Q: The target is a putative Se/S carrier protein-like domain from Bacillota, possibly one domain of a longer protein: MNLDSYYVATFYSTNYALKCEKILKTKNLNIKLIPVPRQVSSNCGLAARFSPECLSIFLDLCKEGTIEVEGVYSVEKDGKSLTFTELDLT
The starting binder is a nanobody, numbered straight along the chain as shown: EVQLVESGGGLVQPGGSLRLSCVGSGRDFSISSVGWYRQAPGQEPEFLARIFTGGKKFYADSVKGRFTISRDLAKSTVYLQMDYLKPEDTAVYYCNAVNSETGESAWGQGTQVTVSS
Where do the two meet?

A: On the target, the site combines the end of a helix, around Cys62, Lys63 and Glu64, with the loop that follows it, Gly65 to Glu68. Lys19 on another helix, Glu86 on a strand and the Leu89-Thr90 tail complete it. It is part greasy, part acidic.

The nanobody leans mostly on its second binding loop, CDR2. Arg50 reaches the backbone of the target's Lys63 and lies against Glu64 and Gly65. Phe52 and Phe58 cover Cys62, Thr53 and Gly54 hydrogen-bond to Glu68, and Lys56 forms a salt bridge with Glu86. From CDR3, the backbone of Ser100 bonds to Lys19. Both the structures and the binding outcomes here are computed from models of the complex; nothing has been measured.

Q: Take a first mutant with two CDR2 mutations: arginine in place of Gly54 and glutamate in place of Phe58. What did the old residues do?

A: Gly54 offers a backbone hydrogen bond to the target's Glu68, while Phe58 rests on Cys62, Lys63 and Leu89. With both mutations, predicted binding is far weaker, so the starting design remains the working design. The model settles on no reliable placement, so there are no new contacts to read. Putting a charge where a greasy ring sat is a plausible cost, but the mutations came together and neither can be blamed alone.

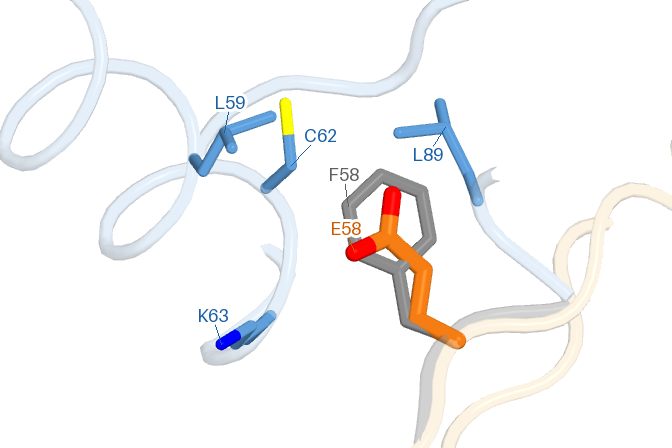
Glutamate in place of Phe58, laid onto the earlier design's pose, with the old side chain gray, the new one orange and the target's Leu59, Cys62, Lys63 and Leu89 blue. The close-ups each come from a single predicted structure, whose polar contacts are dashed; the text goes by what most predictions agree on, which may be fewer bonds.

Q: Next, proline in place of Thr53, also in CDR2. What is at stake there?

A: Thr53 hydrogen-bonds to the target's Glu68 through both its backbone and its side chain. Predicted binding is about the same without them, and the mutation is not carried forward. Pro53 only grazes Glu68, while the neighboring Phe52 now also reaches Ile67. Proline's side chain cannot hydrogen-bond, so the lost bonds make sense; perhaps the extra Phe52 contact makes up for them.

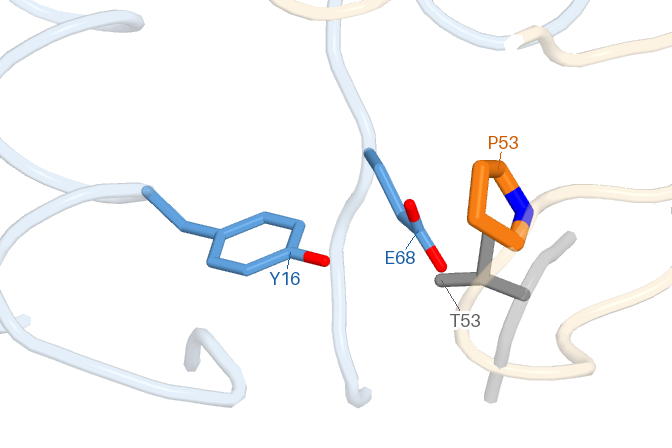
Proline in place of Thr53, shown with the target's Tyr16 and Glu68.

Q: Now CDR3: tryptophan in place of Ser100?

A: Ser100 contributes only its backbone hydrogen bond to the target's Lys19; its small side chain makes no notable contact. With tryptophan, predicted binding is far stronger, and this mutant becomes the working design. Trp100 keeps the backbone bond and spreads over Asn15, Tyr16, Lys19 and Glu68. The backbone of Glu101 also bonds to Lys19, though Gly54 loses its bond to Glu68. The likely reason is the broad aromatic surface, which covers a stretch of target that serine left bare.

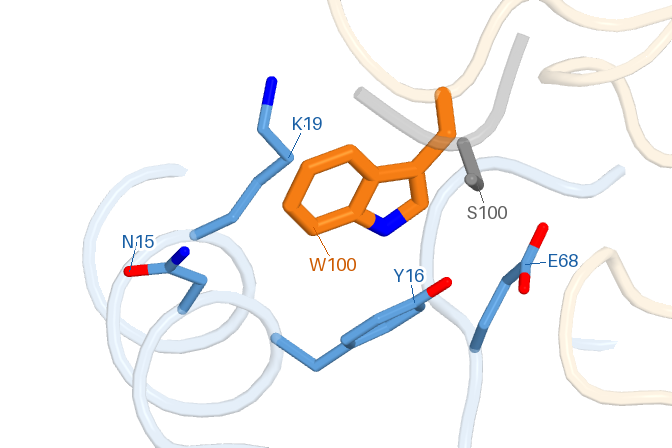
Tryptophan in place of Ser100, shown with the target's Asn15, Tyr16, Lys19 and Glu68.

Q: With Trp100 in place, consider leucine in place of Phe52 in CDR2.

A: In the working design, Phe52 lies against the target's Cys62, Glu68 and Val69. Replacing it makes predicted binding weaker, so phenylalanine stays. Leu52 holds on to Glu68 but loses Cys62 and Val69. Around it, Gly54 gains backbone bonds to Tyr12 and Glu68, while Trp100 loses its contact with Asn15. Leucine is greasy too, but smaller and without a ring, which probably explains the thinner coverage.

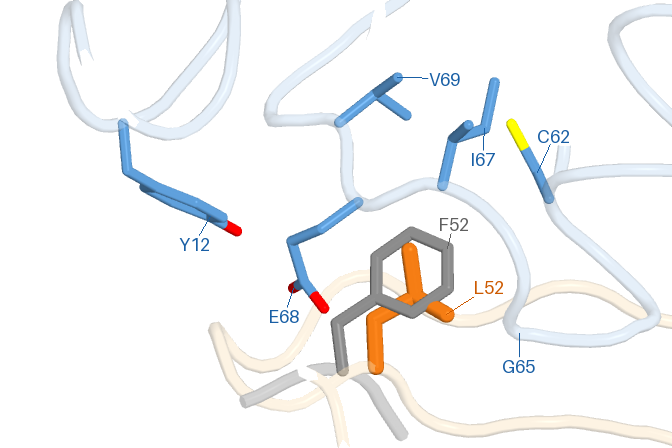
Leucine in place of Phe52, shown with the target's Tyr12, Cys62, Gly65, Ile67, Glu68 and Val69.

Q: What about a pair of positive charges: arginine in place of Phe52 and lysine in place of Phe58?

A: Phe52 has the contacts just described, and Phe58 now covers Leu59 as well as Cys62, Lys63 and Leu89 on the target. The double mutant's predicted binding is far weaker, and the working design is unchanged. No dependable pose emerges. Two aromatic rings are gone from a largely greasy patch, and charged side chains are poor substitutes there; that is an inference, and the pair cannot be split into separate effects.

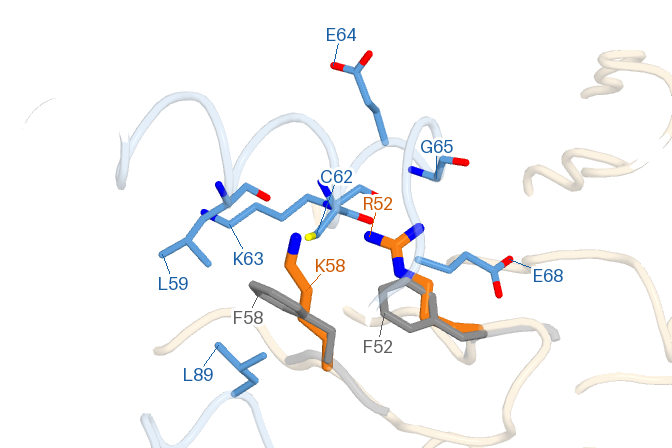
Arginine in place of Phe52 and lysine in place of Phe58, laid onto the earlier design's pose, with the target's Leu59, Cys62, Lys63, Glu64, Gly65, Glu68 and Leu89.

Q: Another pair: leucine in place of Ser33, in CDR1, and leucine in place of Phe52.

A: Ser33 makes only slight contact with the target's Gly65 and Glu68, and Phe52 is as before. Predicted binding is about the same as the working design's, which is kept. Leu33 now rests on Gly65, and Leu52 on Gly65 and Glu68. Lys56 gains a bond to the backbone of Glu70, while Phe47 and Arg50 give up some contact. Since leucine at 52 alone is predicted to weaken binding, Leu33 seems to offset that loss, perhaps through its added greasy surface.

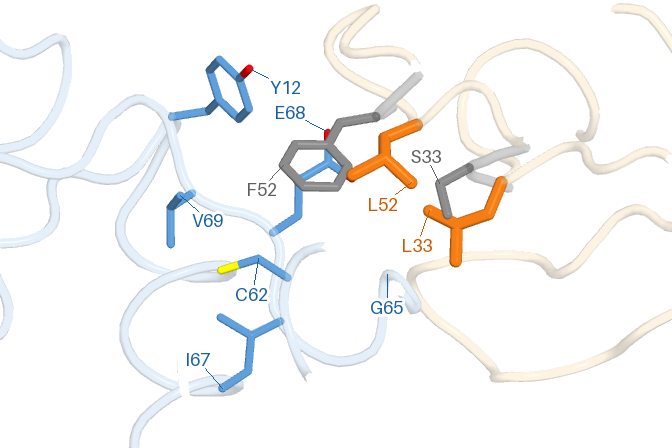
Leucine in place of both Phe52 and Ser33, shown with the target's Tyr12, Cys62, Gly65, Ile67, Glu68 and Val69.

Q: And tyrosine in place of Ser33, with Phe52 left alone?

A: The starting point is the same small serine, just brushing the target's Gly65 and Glu68. Here predicted binding is far weaker, and Ser33 stays. The model no longer places the nanobody with any confidence, so the contacts cannot say why. Tyrosine is much bulkier than serine, and a lack of room is one possible reason.

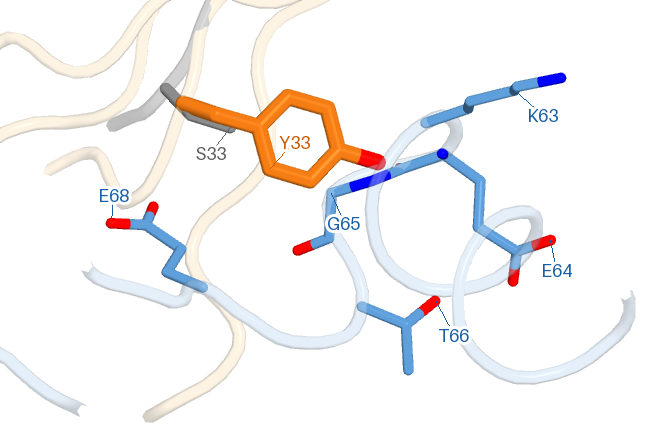
Tyrosine in place of Ser33, laid onto the earlier design's pose, with the target's Lys63, Glu64, Gly65, Thr66 and Glu68.

Q: Turn to Arg50 at the start of CDR2, with tyrosine in its place.

A: The arginine side chain hydrogen-bonds to the backbone of the target's Lys63 and packs along Glu64 and Gly65. Without it, predicted binding is far weaker, so the mutation is dropped. Again no trustworthy pose results. Tyrosine lacks the positive charge that suits a neighbor like Glu64, which may be much of the problem.

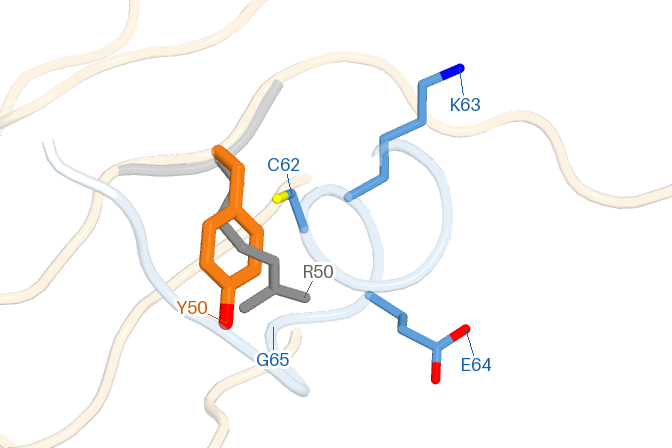
Tyrosine in place of Arg50, laid onto the earlier design's pose, with the target's Cys62, Lys63, Glu64 and Gly65.

Q: Back to CDR3: lysine in place of Trp100?

A: Trp100 covers the target's Asn15, Tyr16, Lys19 and Glu68, and its backbone bonds to Lys19. With lysine, predicted binding is far weaker, and tryptophan is retained. Lys100 manages one side-chain hydrogen bond to Tyr16. The backbone bonds to Lys19 from residues 100 and 101 both vanish, as do Thr53's bond to Tyr16 and its packing on Glu68. A slim, charged chain probably cannot replace the wide aromatic surface.

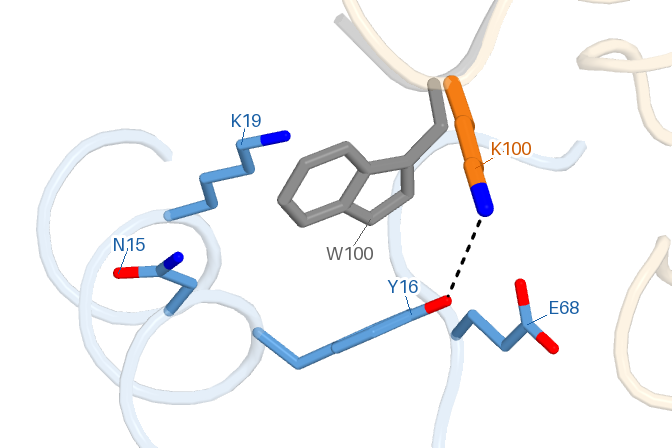
Lysine in place of Trp100, shown with the target's Asn15, Tyr16, Lys19 and Glu68.

Q: Valine in place of Tyr59, near the end of CDR2?

A: Tyr59 pairs backbone to backbone with the target's Leu89 and packs on Thr90. The valine mutant has stronger predicted binding and becomes the working design, now carrying Trp100 and Val59. Val59 keeps both contacts, and the one listed gain is Lys56 packing on Glu70. That is too little to explain the improvement, so the cause stays open.

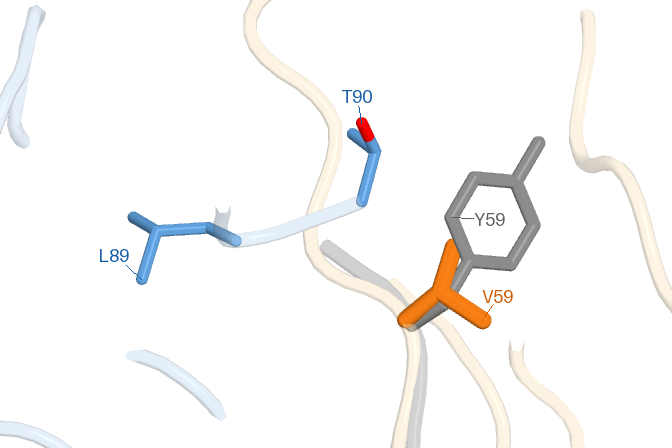
Valine in place of Tyr59, shown with the target's Leu89 and Thr90.

Q: Then arginine in place of Trp100, in this updated design.

A: Tryptophan's role is unchanged: broad contact with the target's Asn15, Tyr16, Lys19 and Glu68, plus the backbone bond to Lys19. Predicted binding is far weaker with arginine, and Trp100 remains. Arg100 touches only Tyr16. Thr53 loses its bond to Tyr16 and its packing on Glu68, and Lys64 loses its bond to the backbone of Asp88. As with lysine, the likely cost is the lost aromatic surface.

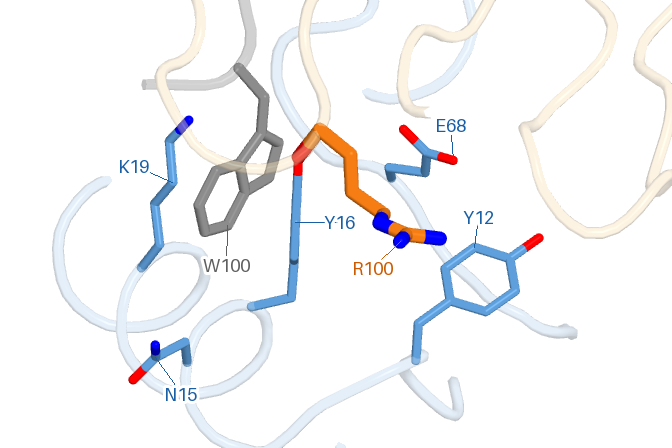
Arginine in place of Trp100, shown with the target's Tyr12, Asn15, Tyr16, Lys19 and Glu68.

Q: A further pair: methionine in place of Phe52 and aspartate in place of Val98, in CDR3.

A: Phe52 packs on the target's Cys62, Glu68 and Val69; Val98 lightly touches Glu64 and Gly65. Together the mutations leave predicted binding far weaker, and neither is kept. The pose is too uncertain to interpret. Aspartate would put a negative charge near the target's Glu64, a likely source of repulsion, but the methionine could share the blame.

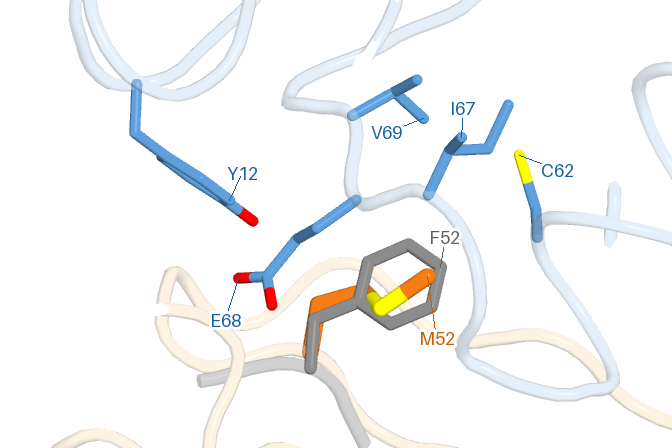
Methionine in place of Phe52, shown with the target's Tyr12, Cys62, Ile67, Glu68 and Val69.

Q: What of phenylalanine in place of Gly54 together with threonine in place of Lys57, both in CDR2?

A: Gly54 skims the target's Tyr12, Tyr16 and Glu68, and Lys57 barely meets Leu89 and Thr90. Predicted binding is stronger, so both mutations join the working design. Phe54 packs on Tyr12, Tyr16, Val69 and Glu70, while Thr57 touches no more than lysine did. Lys56 gives up its salt bridge with Glu86 and bonds to the backbone of Glu70 instead. The new aromatic contacts at 54 are the likelier source of the gain, though no mutant separates the two.

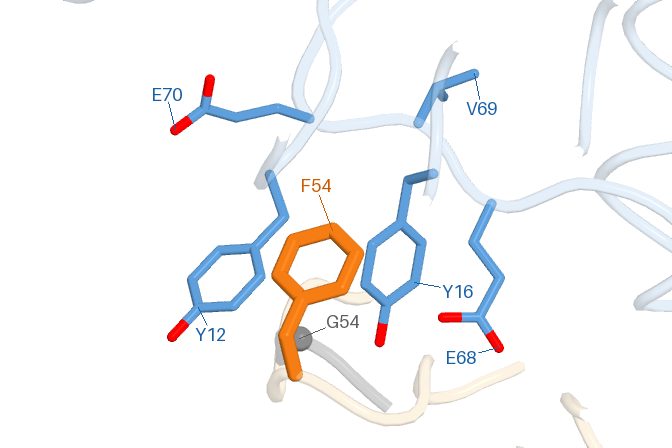
Phenylalanine in place of Gly54, shown with the target's Tyr12, Tyr16, Glu68, Val69 and Glu70.

Q: With Phe54 now next door, try tyrosine in place of Thr53.

A: Thr53 is busy here: its side chain bonds to the target's Tyr16 and Glu68, its backbone bonds to Glu68, and it packs on Glu68. Predicted binding is far weaker with tyrosine, and threonine stays. Tyr53 keeps only the backbone bond. Phe52 loses Val69, and Phe54 loses both Val69 and Glu70. The larger side chain probably disturbs its aromatic neighbors.

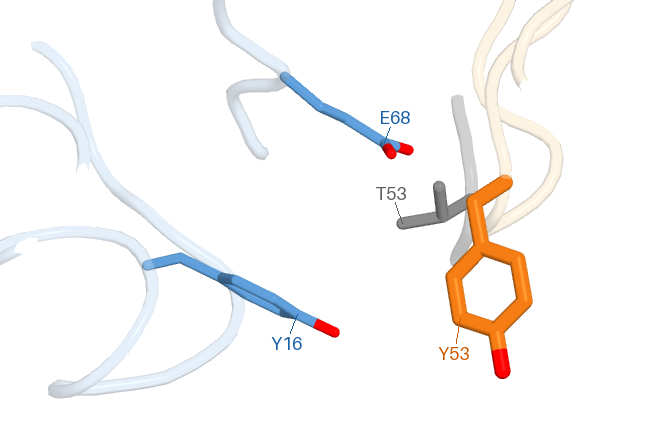
Tyrosine in place of Thr53, shown with the target's Tyr16 and Glu68.

Q: Leucine in place of Val98?

A: Val98 only brushes the target's Glu64 and Gly65. This small enlargement makes predicted binding weaker, and valine is kept. Yet Leu98 packs on Gly65, and Arg50 gains a bond to the backbone of Glu64. The contacts look better, if anything, so they do not account for the result.

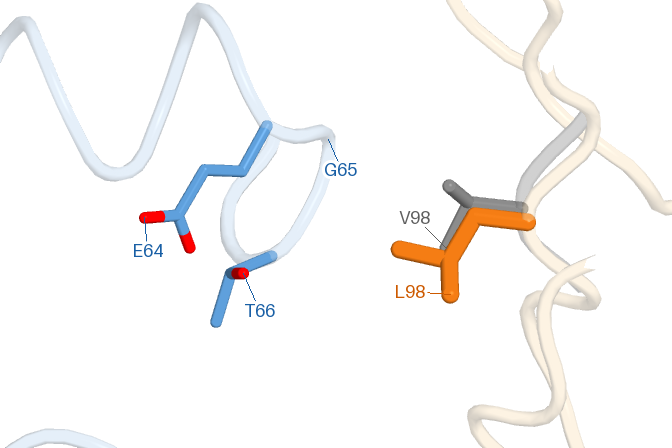
Leucine in place of Val98, shown with the target's Glu64, Gly65 and Thr66.

Q: And histidine in place of Lys56, in CDR2?

A: The lysine side chain hydrogen-bonds to the backbone of the target's Glu70. Predicted binding is weaker with histidine, so Lys56 stays. His56 packs on Glu70 but does not make that bond. Histidine is also shorter and mostly uncharged at neutral pH, a likely handicap beside acidic residues.

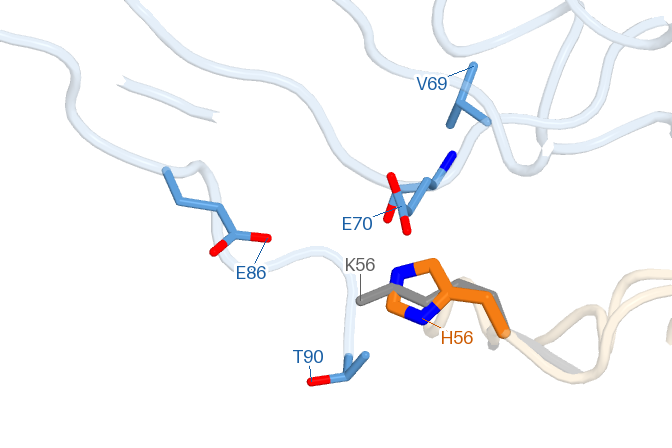
Histidine in place of Lys56, shown with the target's Val69, Glu70, Glu86 and Thr90.

Q: Which design stands at the end?

A: The best overall is the working design with phenylalanine at 54, threonine at 57, valine at 59 and tryptophan at 100. Its predicted binding is far stronger than the starting design's. The full sequence is: EVQLVESGGGLVQPGGSLRLSCVGSGRDFSISSVGWYRQAPGQEPEFLARIFTFGKTFVADSVKGRFTISRDLAKSTVYLQMDYLKPEDTAVYYCNAVNWETGESAWGQGTQVTVSS

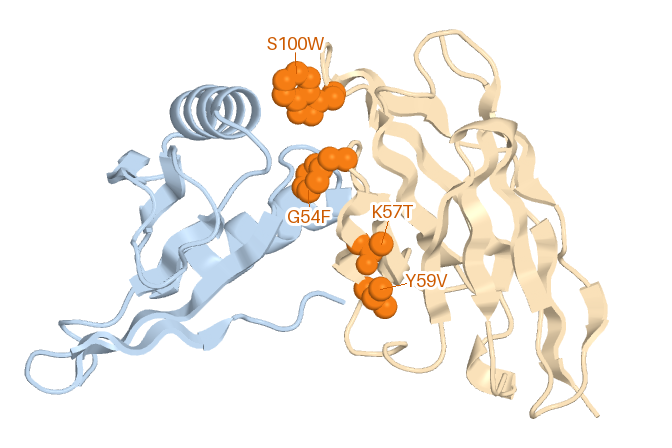
The whole final complex, with the target pale blue, the binder pale orange and the side chains that differ from the start as orange spheres.

Q: So what does this target want from a binder?

A: The predictions favor aromatic side chains over its greasy and mixed surfaces. Tryptophan at 100 is the clearest case: serine leaves the area around Tyr16 and Lys19 largely uncovered, and lysine and arginine both fail to replace it. Phenylalanine suits 52, where leucine alone is weaker. It also appears to suit 58, although the charged replacements there were only tried alongside other mutations. Phenylalanine at 54 looks helpful, with the doubt that it arrived together with Thr57.

Positive charge belongs at particular spots near the target's acidic residues. Arginine at 50 and lysine at 56 both reach target backbone, and the replacements tried, tyrosine and histidine, are predicted to be worse.

Elsewhere, modest size is favored. Threonine at 53 is better than tyrosine in the later design, though proline made no difference in the starting one. Valine does better than tyrosine at 59 and better than leucine at 98, for reasons the contacts leave unclear. At 33, serine is safe and tyrosine is not, while leucine is tolerated at least alongside Leu52.

What to avoid, then, is trading the aromatic residue at 100 for a charged one, and probably those at 52 and 58 too, or forcing bulk into 33 and 53. All of this is expected behavior from models, and whether any of these designs truly binds remains unknown.